# Nanobody substitutions against a *Bacillus cereus* group sigma-70 family RNA polymerase sigma factor

Target, a sigma-70 family RNA polymerase sigma factor (possibly one domain of it): MAKAIEDVRVMSDEEFMSKYENLVHHFIWKRYKGRLDIVKGNTGLEMEDLVQCGMIGLIKARRDFNPNLGYQFSTYAIPKIHGEVGKLIMNSHKIKVPRTLYILRGK

Starting nanobody, numbered sequentially: QVQLVESGGGLVQPGGRLRLSCAASGFTDDIDWMQWYRQSPGTERELVAAIDVDDGSADYGDSVKGRFTISRDNAKTTVYLEMNSLKPEDTATYYCSALAGFGQYWGRGTQVTVSS

Folding the sequences together gives this model.
Amino acid sequence: MAKAIEDVRVMSDEEFMSKYENLVHHFIWKRYKGRLDIVKGNTGLEMEDLVQCGMIGLIKARRDFNPNLGYQFSTYAIPKIHGEVGKLIMNSHKIKVPRTLYILRGK
Amino acid sequence: QVQLVESGGGLVQPGGRLRLSCAASGFTDDIDWMQWYRQSPGTERELVAAIDVDDGSADYGDSVKGRFTISRDNAKTTVYLEMNSLKPEDTATYYCSALAGFGQYWGRGTQVTVSS
């Protein structure tokens, strides 16, 4: 049975957040539920930081979503949420290449 | 090193069938989601099907619903796309993708051509 595909772009902001905020929480919990201590140790990020970043991915997915393609909004959104959170984690690693080593590579 | 390898593409007549496979190797993180995308020349890459590797739930684009089935093996390292009732419109390069760890990973693609 085919489900109706919601056009999340025409929802009010309040309705959209009410329906889809938990998608971000669920994805973060599912993906990181045994890894939060490791992420915190490597980056200093907390669960709330990951969720806020995932909300950026959710908002980008809403803006770009085409309901005429036939898949649910959540299916479209999950890669976008994952990508934003992954970028945050990679960019927040506490151990970075020191500037002096970076300069020597360029010489 | 992380690798996704697609296979099973080929030339087929309209109404035919093909089964694509995507074998994952070298992943140190668990794979959470696997997807199939496709792309024809001059178009943007289109999400065709996706599967949650843990619980098996799947979703499909309208253009392939009822004709394509995405599935995974018990080891959760290979995903399949069973393609039935193929149409010329299904002609494309099909790419496997996986969400794992902090990244999205892509295979090199396999060509599917549907032509009489």

Every structure and every effect on binding described here was computed from predicted models of the complex, not measured.

## 1. D59N, G101D, F102W

The first mutant changed Asp59 in CDR2 to Asn, and Gly101 and Phe102 in CDR3 to Asp and Trp. The starting nanobody, which served as the parent sequence, had no reliably predicted placement on the target, so no contacts could be assigned to the old residues.

Predicted binding was reduced, and the parent sequence was kept. The new residues could not be placed reliably either, so contacts do not explain the result.

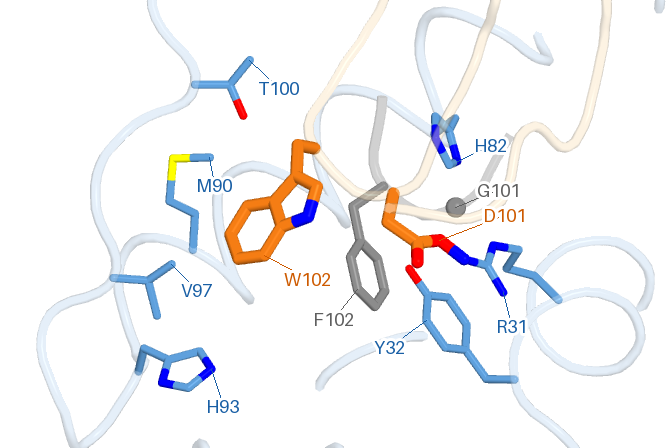
F102W and G101D near target residues Arg31, Tyr32, His82 and Met90, with old side chains in gray, new ones in orange and the target in blue. Throughout, dashed lines are the polar contacts of just the one model drawn; the text follows the consensus of the predictions, so the two can differ.

## 2. D32F, W33M, F102Y

This mutant replaced Asp32 with Phe and Trp33 with Met, both in CDR1, and Phe102 with Tyr in CDR3. The parent sequence still offered no dependable contacts at these positions.

Predicted binding was greatly improved, and the mutant became the new parent sequence. A defined interface now appeared on the target's helices. Phe32 lay against target Phe27, Arg31 and His82, Met33 against Ile78, and Tyr102 against Tyr32, Arg35, Val39 and Ile89. Exchanging a charged residue for an aromatic one at position 32 probably suited this partly nonpolar surface, though the three substitutions were not separated.

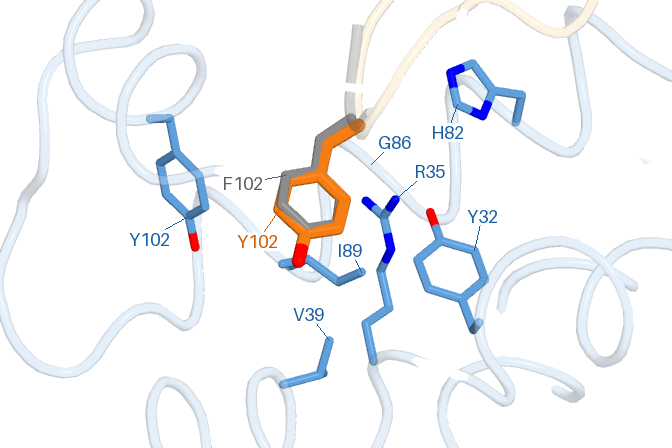
F102Y near target residues Tyr32, Arg35, Val39 and Ile89.

## 3. D54N, L99P, Y102T

Three contact residues were replaced. Asp54 in CDR2 had formed salt bridges with target Lys30 and Arg31, Leu99 in CDR3 had rested against Pro79 and His82, and Tyr102 had covered Tyr32, Arg35, Val39 and Ile89.

With Asn, Pro and Thr in their places, predicted binding was greatly reduced, so the parent sequence stayed. Asn54 made only slight contact with Lys30, Pro99 only grazed His82, and Thr102 reached Gly86 alone. The salt bridge between binder Asp29 and target Arg35 was also lost. Asn carries no charge and Thr has no aromatic ring, which may account for part of the loss.

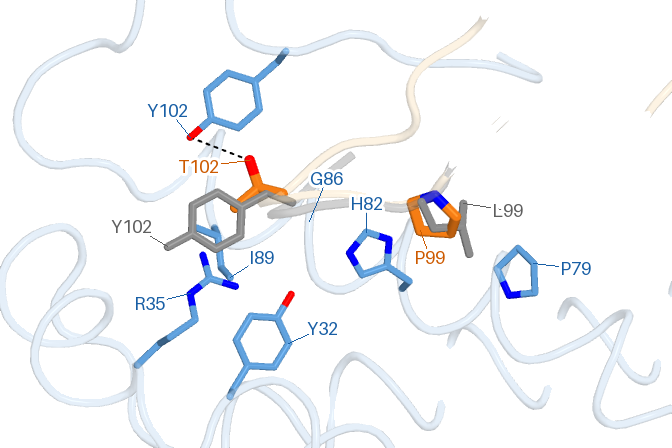
Y102T and L99P near target residues Tyr32, Arg35, Pro79, His82 and Ile89.

## 4. F32I, Y102G, Y105F

Here Phe32 became Ile, Tyr102 became Gly, and Tyr105, also in CDR3, became Phe. The first two had been contact residues in the parent sequence, with Phe32 against Phe27, Arg31 and His82. Tyr105 had no lasting contact with the target.

The model gave greatly reduced predicted binding, and the parent sequence was retained. None of the new residues could be positioned with confidence. Two aromatic side chains had left the interface, one of them replaced by Gly, which has no side chain to offer; that loss of surface is a likely contributor.

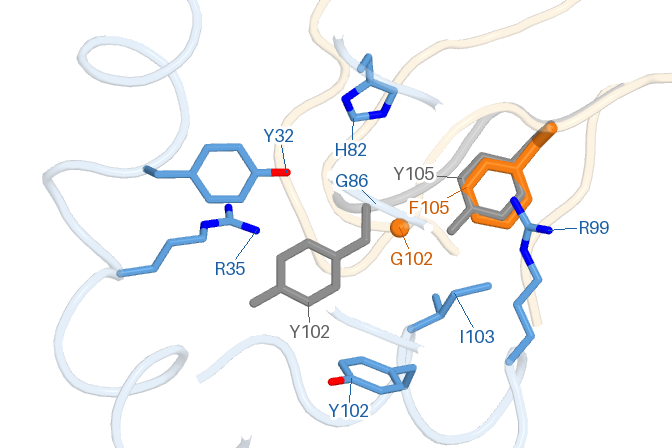
Y102G and Y105F, with the mutant laid onto the parent's pose, near target residues Tyr32, Arg35, His82 and Gly86.

## 5. D54N, L99I, A100V

This mutant combined D54N with two modest changes in CDR3, L99I and A100V. In the parent sequence, Asp54 held its salt bridges with Lys30 and Arg31, Leu99 sat against Pro79 and His82, and Ala100 touched His82 lightly.

Predicted binding was again greatly reduced, leaving the parent sequence in place. Yet Ile99 kept both of Leu99's contacts, and Val100 kept the light touch on His82. Asn54 had no lasting contact. The missing charge opposite Lys30 and Arg31 is therefore a plausible cause, although the CDR3 changes cannot be excluded.

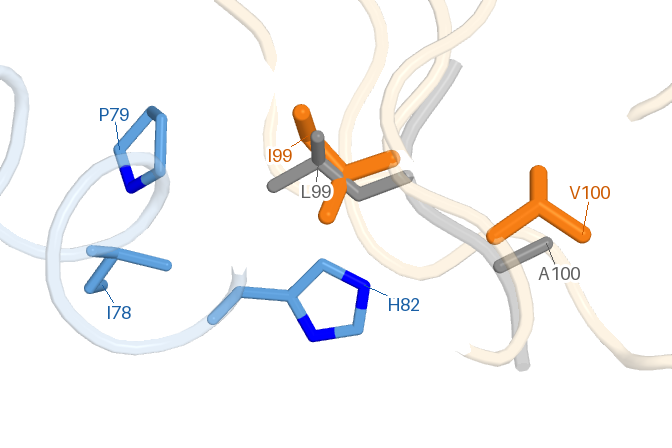
L99I and A100V near target residues Ile78, Pro79 and His82.

## 6. S57R, A58T, G103E

Two CDR2 residues without lasting contacts were changed, Ser57 to Arg and Ala58 to Thr. In CDR3, Gly103 became Glu; the Gly had given a backbone hydrogen bond to target His82.

Predicted binding was improved, and this mutant became the parent sequence. Glu103 kept the backbone bond to His82 and added side-chain contact with Met90. Arg57 and Thr58 gained no lasting contacts. A larger side chain at 103 probably helped by covering more of the target, but the three substitutions were not tested apart.

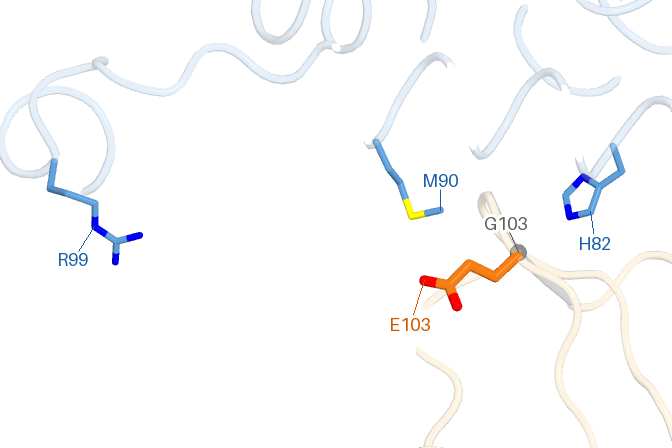
G103E near target residues His82, Met90 and Arg99.

## 7. F32L, Q35F, D59S

Phe32 was changed to Leu, Gln35 in CDR1 to Phe, and Asp59 to Ser. Gln35 had only brushed target Pro79. Asp59 was far more engaged: it lay against Tyr71 and Thr75, and its side chain hydrogen-bonded to Thr75 and to the backbone of Gln72.

The outcome was greatly reduced predicted binding, so the parent sequence was unchanged. No new residue had a trustworthy position. Ser is shorter than Asp and uncharged, so it may have been a poor substitute in that hydrogen-bonding role.

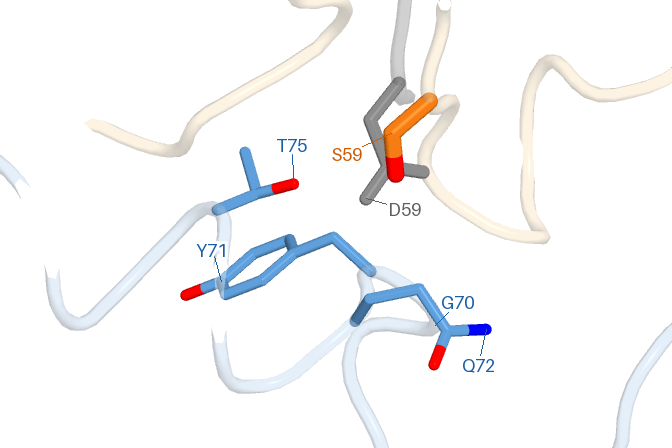
D59S near target residues Gly70, Tyr71, Gln72 and Thr75.

## 8. F32D, D54I, A100Y

This mutant put a charge at position 32 and removed one at position 54, while Ala100 became Tyr. Phe32 had rested on Phe27, Arg31 and His82; Asp54 had contacted Lys30 and formed salt bridges with Lys30 and Arg31; Ala100 had only a slight contact with His82.

Predicted binding was greatly reduced, and the parent sequence was kept. Asp32 did form a salt bridge with Arg31, and binder Asp52 formed one with Lys30. However, Phe32's contacts with Phe27 and His82 disappeared, and Ile54 merely lay against Lys30. The new charge pairs apparently did not make up for what was lost.

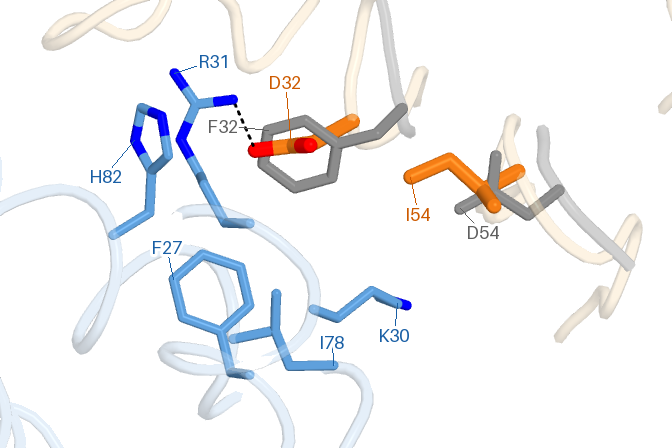
F32D and D54I near target residues Phe27, Lys30, Arg31 and His82.

## 9. D52F

A single substitution was made in CDR2, Asp52 to Phe. In the parent sequence, Asp52 had no lasting contact with the target.

Predicted binding was improved, and because nothing else had changed, the gain belonged to D52F. The mutant became the parent sequence. Phe52 made light contact with target Thr75 and Ile78, while neighboring Met33 now also lay against Thr75 and Pro79. A nonpolar aromatic side chain probably suited the area around Ile78 better than a charged one.

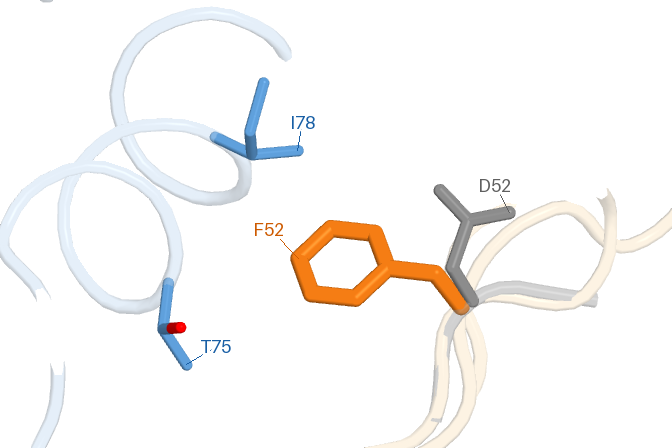
D52F near target residues Thr75 and Ile78.

## 10. F32L, D59N, G101N

Phe32 became Leu, Asp59 became Asn, and Gly101 became Asn. Phe32 and Asp59 held their established contacts in the parent sequence, and Gly101 sat lightly against Tyr32, Arg35 and His82.

This combination greatly reduced predicted binding, and the parent sequence remained. The new residues had no dependable placement. Asn is close to Asp in size but lacks its charge, so the charge at 59 may matter, though the other two changes could also have contributed.

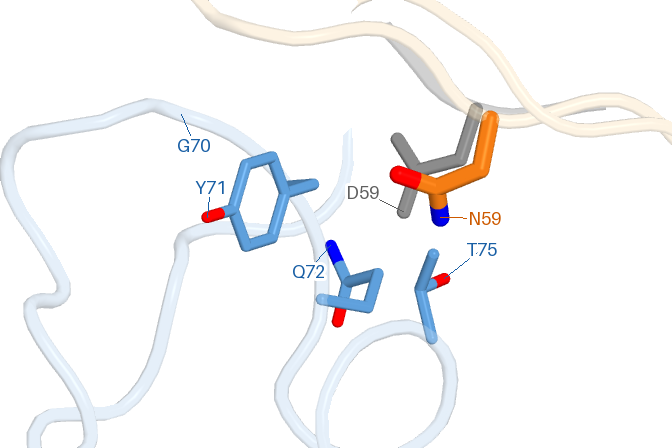
D59N, with the mutant laid onto the parent's pose, near target residues Gly70, Tyr71, Gln72 and Thr75.

## 11. D59E, G101T, Y102N

Asp59 was lengthened to Glu, Gly101 became Thr, and Tyr102 became Asn. By this stage Tyr102 lay against target Tyr32, Ile89 and Met90.

Predicted binding was greatly reduced, so the parent sequence was not replaced. Again, none of the three could be placed with confidence. Glu kept the negative charge, so charge alone did not rescue the mutant; its extra length may have fitted poorly, and Asn102 had no aromatic ring.

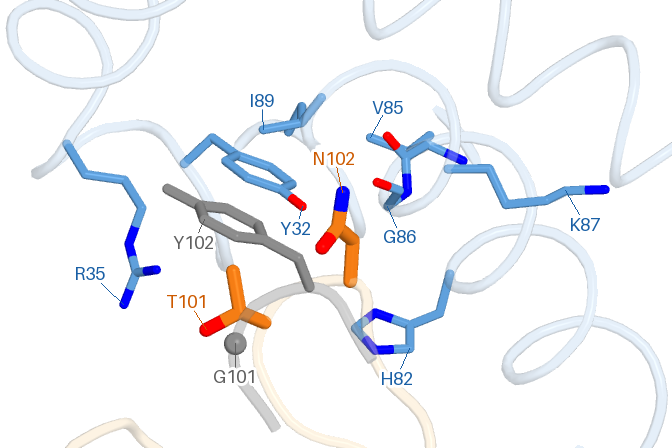
Y102N and G101T, with the mutant laid onto the parent's pose, near target residues Tyr32, Arg35, His82 and Ile89.

## 12. F32D, R57A, Y102F

Phe32 became Asp, Arg57 became Ala, and Tyr102 became Phe. Arg57 had made slight contact with target Ser74 and Thr75, while Phe32 and Tyr102 were main contact residues.

The mutant showed greatly reduced predicted binding, and the parent sequence stayed. With no reliable position for any new residue, the contacts could not show which change mattered most. Replacing nonpolar Phe32 with a charged residue is one likely contributor.

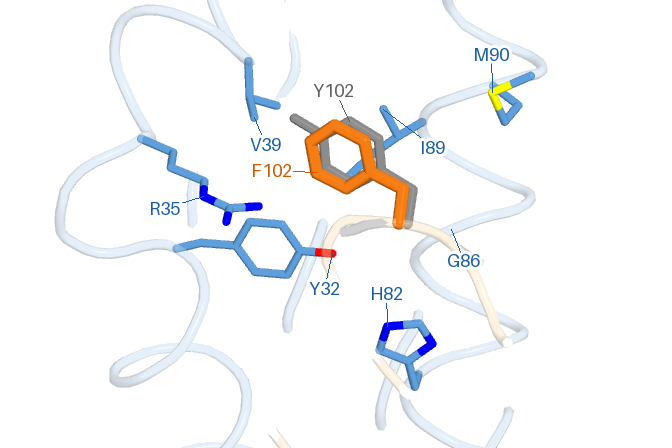
Y102F near target residues Tyr32, Val39, Ile89 and Met90.

## 13. F32D, T58A, Y102F

The same changes at 32 and 102 were now paired with Thr58 to Ala. Thr58 had no lasting contact with the target.

Predicted binding was greatly reduced, and the parent sequence was retained. This time the residues could be placed. Asp32 formed a salt bridge with Arg31 but no longer touched Phe27 or His82. Phe102 still lay against Tyr32 and Ile89, gained Val39 and lost Met90. The lost nonpolar contact around position 32 may have outweighed the added salt bridge.

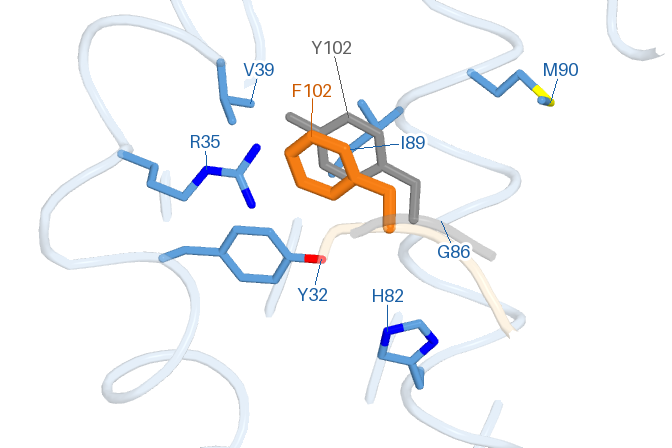
Y102F near target residues Tyr32, Val39, Ile89 and Met90.

## 14. F32L, D59S, Y102R

Three principal contact residues were changed together: Phe32 to Leu, Asp59 to Ser and Tyr102 to Arg.

Predicted binding was greatly reduced, leaving the parent sequence as it was. No replacement had a confident placement. At 102, a positively charged side chain had taken the place of an aromatic one next to nonpolar Ile89 and Met90, a probable mismatch.

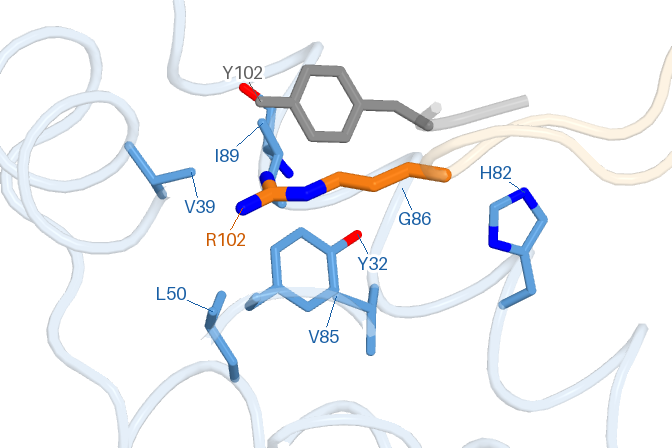
Y102R, with the mutant laid onto the parent's pose, near target residues Tyr32, Val39, His82 and Ile89.

## 15. F32D, R57G, E103P

Phe32 became Asp, Arg57 became Gly, and Glu103 became Pro. Glu103 had contributed its backbone bond to His82 and side-chain contact with Met90.

Once more, predicted binding was greatly reduced, and the parent sequence was kept. Asp32 formed salt bridges with Lys30 and Arg31, but Gly57 and Pro103 had no lasting contacts, and Tyr102 lost Tyr32 and Ile89. Pro has no backbone N–H and is rigid, which may have disturbed this part of CDR3.

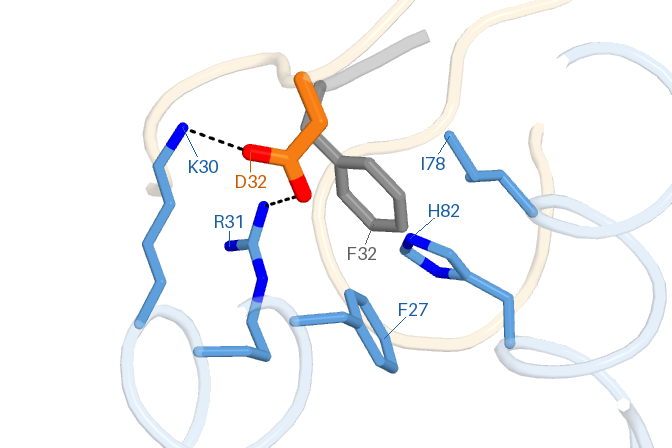
F32D near target residues Phe27, Lys30, Arg31 and His82.

## 16. F32Y, D54A, Y102L

Phe32 became Tyr, Asp54 became Ala, and Tyr102 became Leu. All three old residues had been in firm contact with the target.

Predicted binding was greatly reduced, so the parent sequence stood. The new residues could not be placed reliably. Ala54 could not form salt bridges with Lys30 and Arg31, a likely part of the loss; how well Tyr32 was tolerated remained unclear.

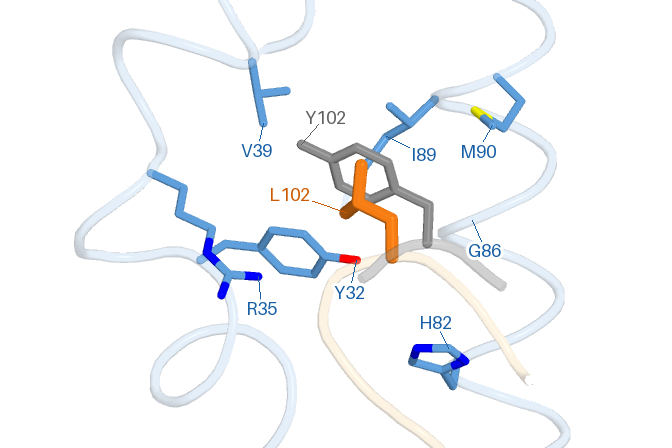
Y102L near target residues Tyr32, Val39, Ile89 and Met90.

## 17. A100T, G101I, Y102F

Three adjacent CDR3 residues were replaced: Ala100 by Thr, Gly101 by Ile and Tyr102 by Phe. Ala100 and Gly101 had made only light contacts, and Tyr102 substantial ones.

Predicted binding was greatly reduced, and the parent sequence was not replaced. No new residue was confidently positioned. Added bulk at the small residues 100 and 101 may have disturbed the loop.

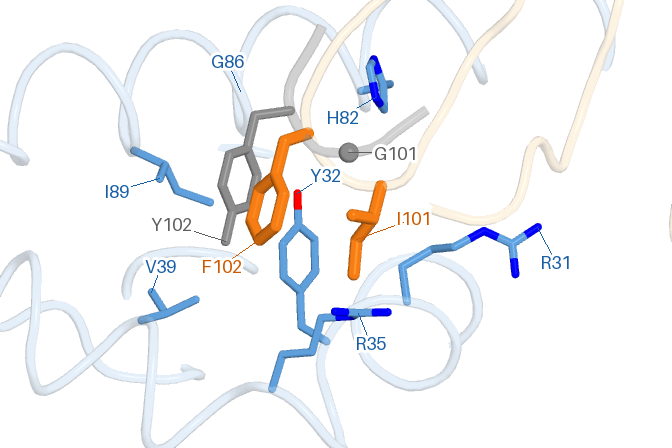
Y102F and G101I near target residues Tyr32, Arg35, His82 and Ile89.

## The best design and what this target wants

The best design was the mutant that added D52F. It also carried D32F, W33M, S57R, A58T, F102Y and G103E, and its predicted binding was far better than the starting nanobody's, with moderate confidence in the interface.

Final sequence: QVQLVESGGGLVQPGGRLRLSCAASGFTDDIFMMQWYRQSPGTERELVAAIFVDDGRTDYGDSVKGRFTISRDNAKTTVYLEMNSLKPEDTATYYCSALAGYEQYWGRGTQVTVSS

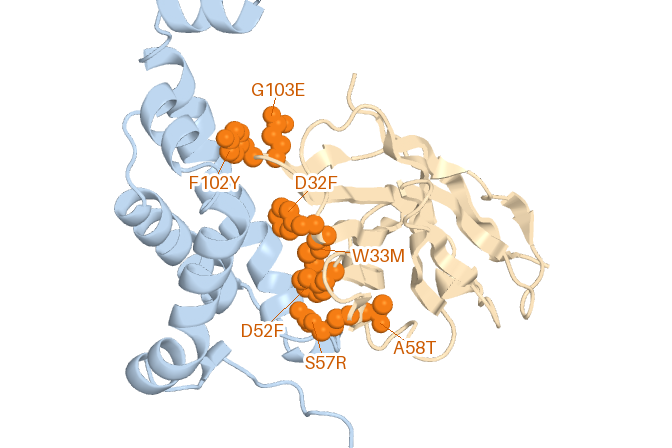
The whole final complex, with the target in pale blue, the nanobody in pale orange and the side chains that differ from the start as orange spheres.

The predictions favored a nonpolar aromatic at position 32, against target Phe27, Arg31 and His82. Ile, Leu, Asp and Tyr there all came with large losses, always alongside other changes. Position 102 favored Tyr, facing Tyr32, Ile89 and Met90; even Phe appeared only in weaker mutants.

CDR2 called for acids in two places: Asp54 opposite Lys30 and Arg31, and Asp59 beside Tyr71, Gln72 and Thr75. Neither had a successful replacement, although none was tested alone. At position 52, Phe was preferred to Asp, the one effect isolated by a single substitution.

Around these, Met33 and Leu99 supplied nonpolar contact near Pro79, and Glu103 reached His82 and Met90. The predictions advise against removing the acids at 54 and 59, placing a charge at 32, or giving up the aromatic ring at 102. More tentatively, they favor keeping residues 100 and 101 small and avoiding Pro at 99 and 103.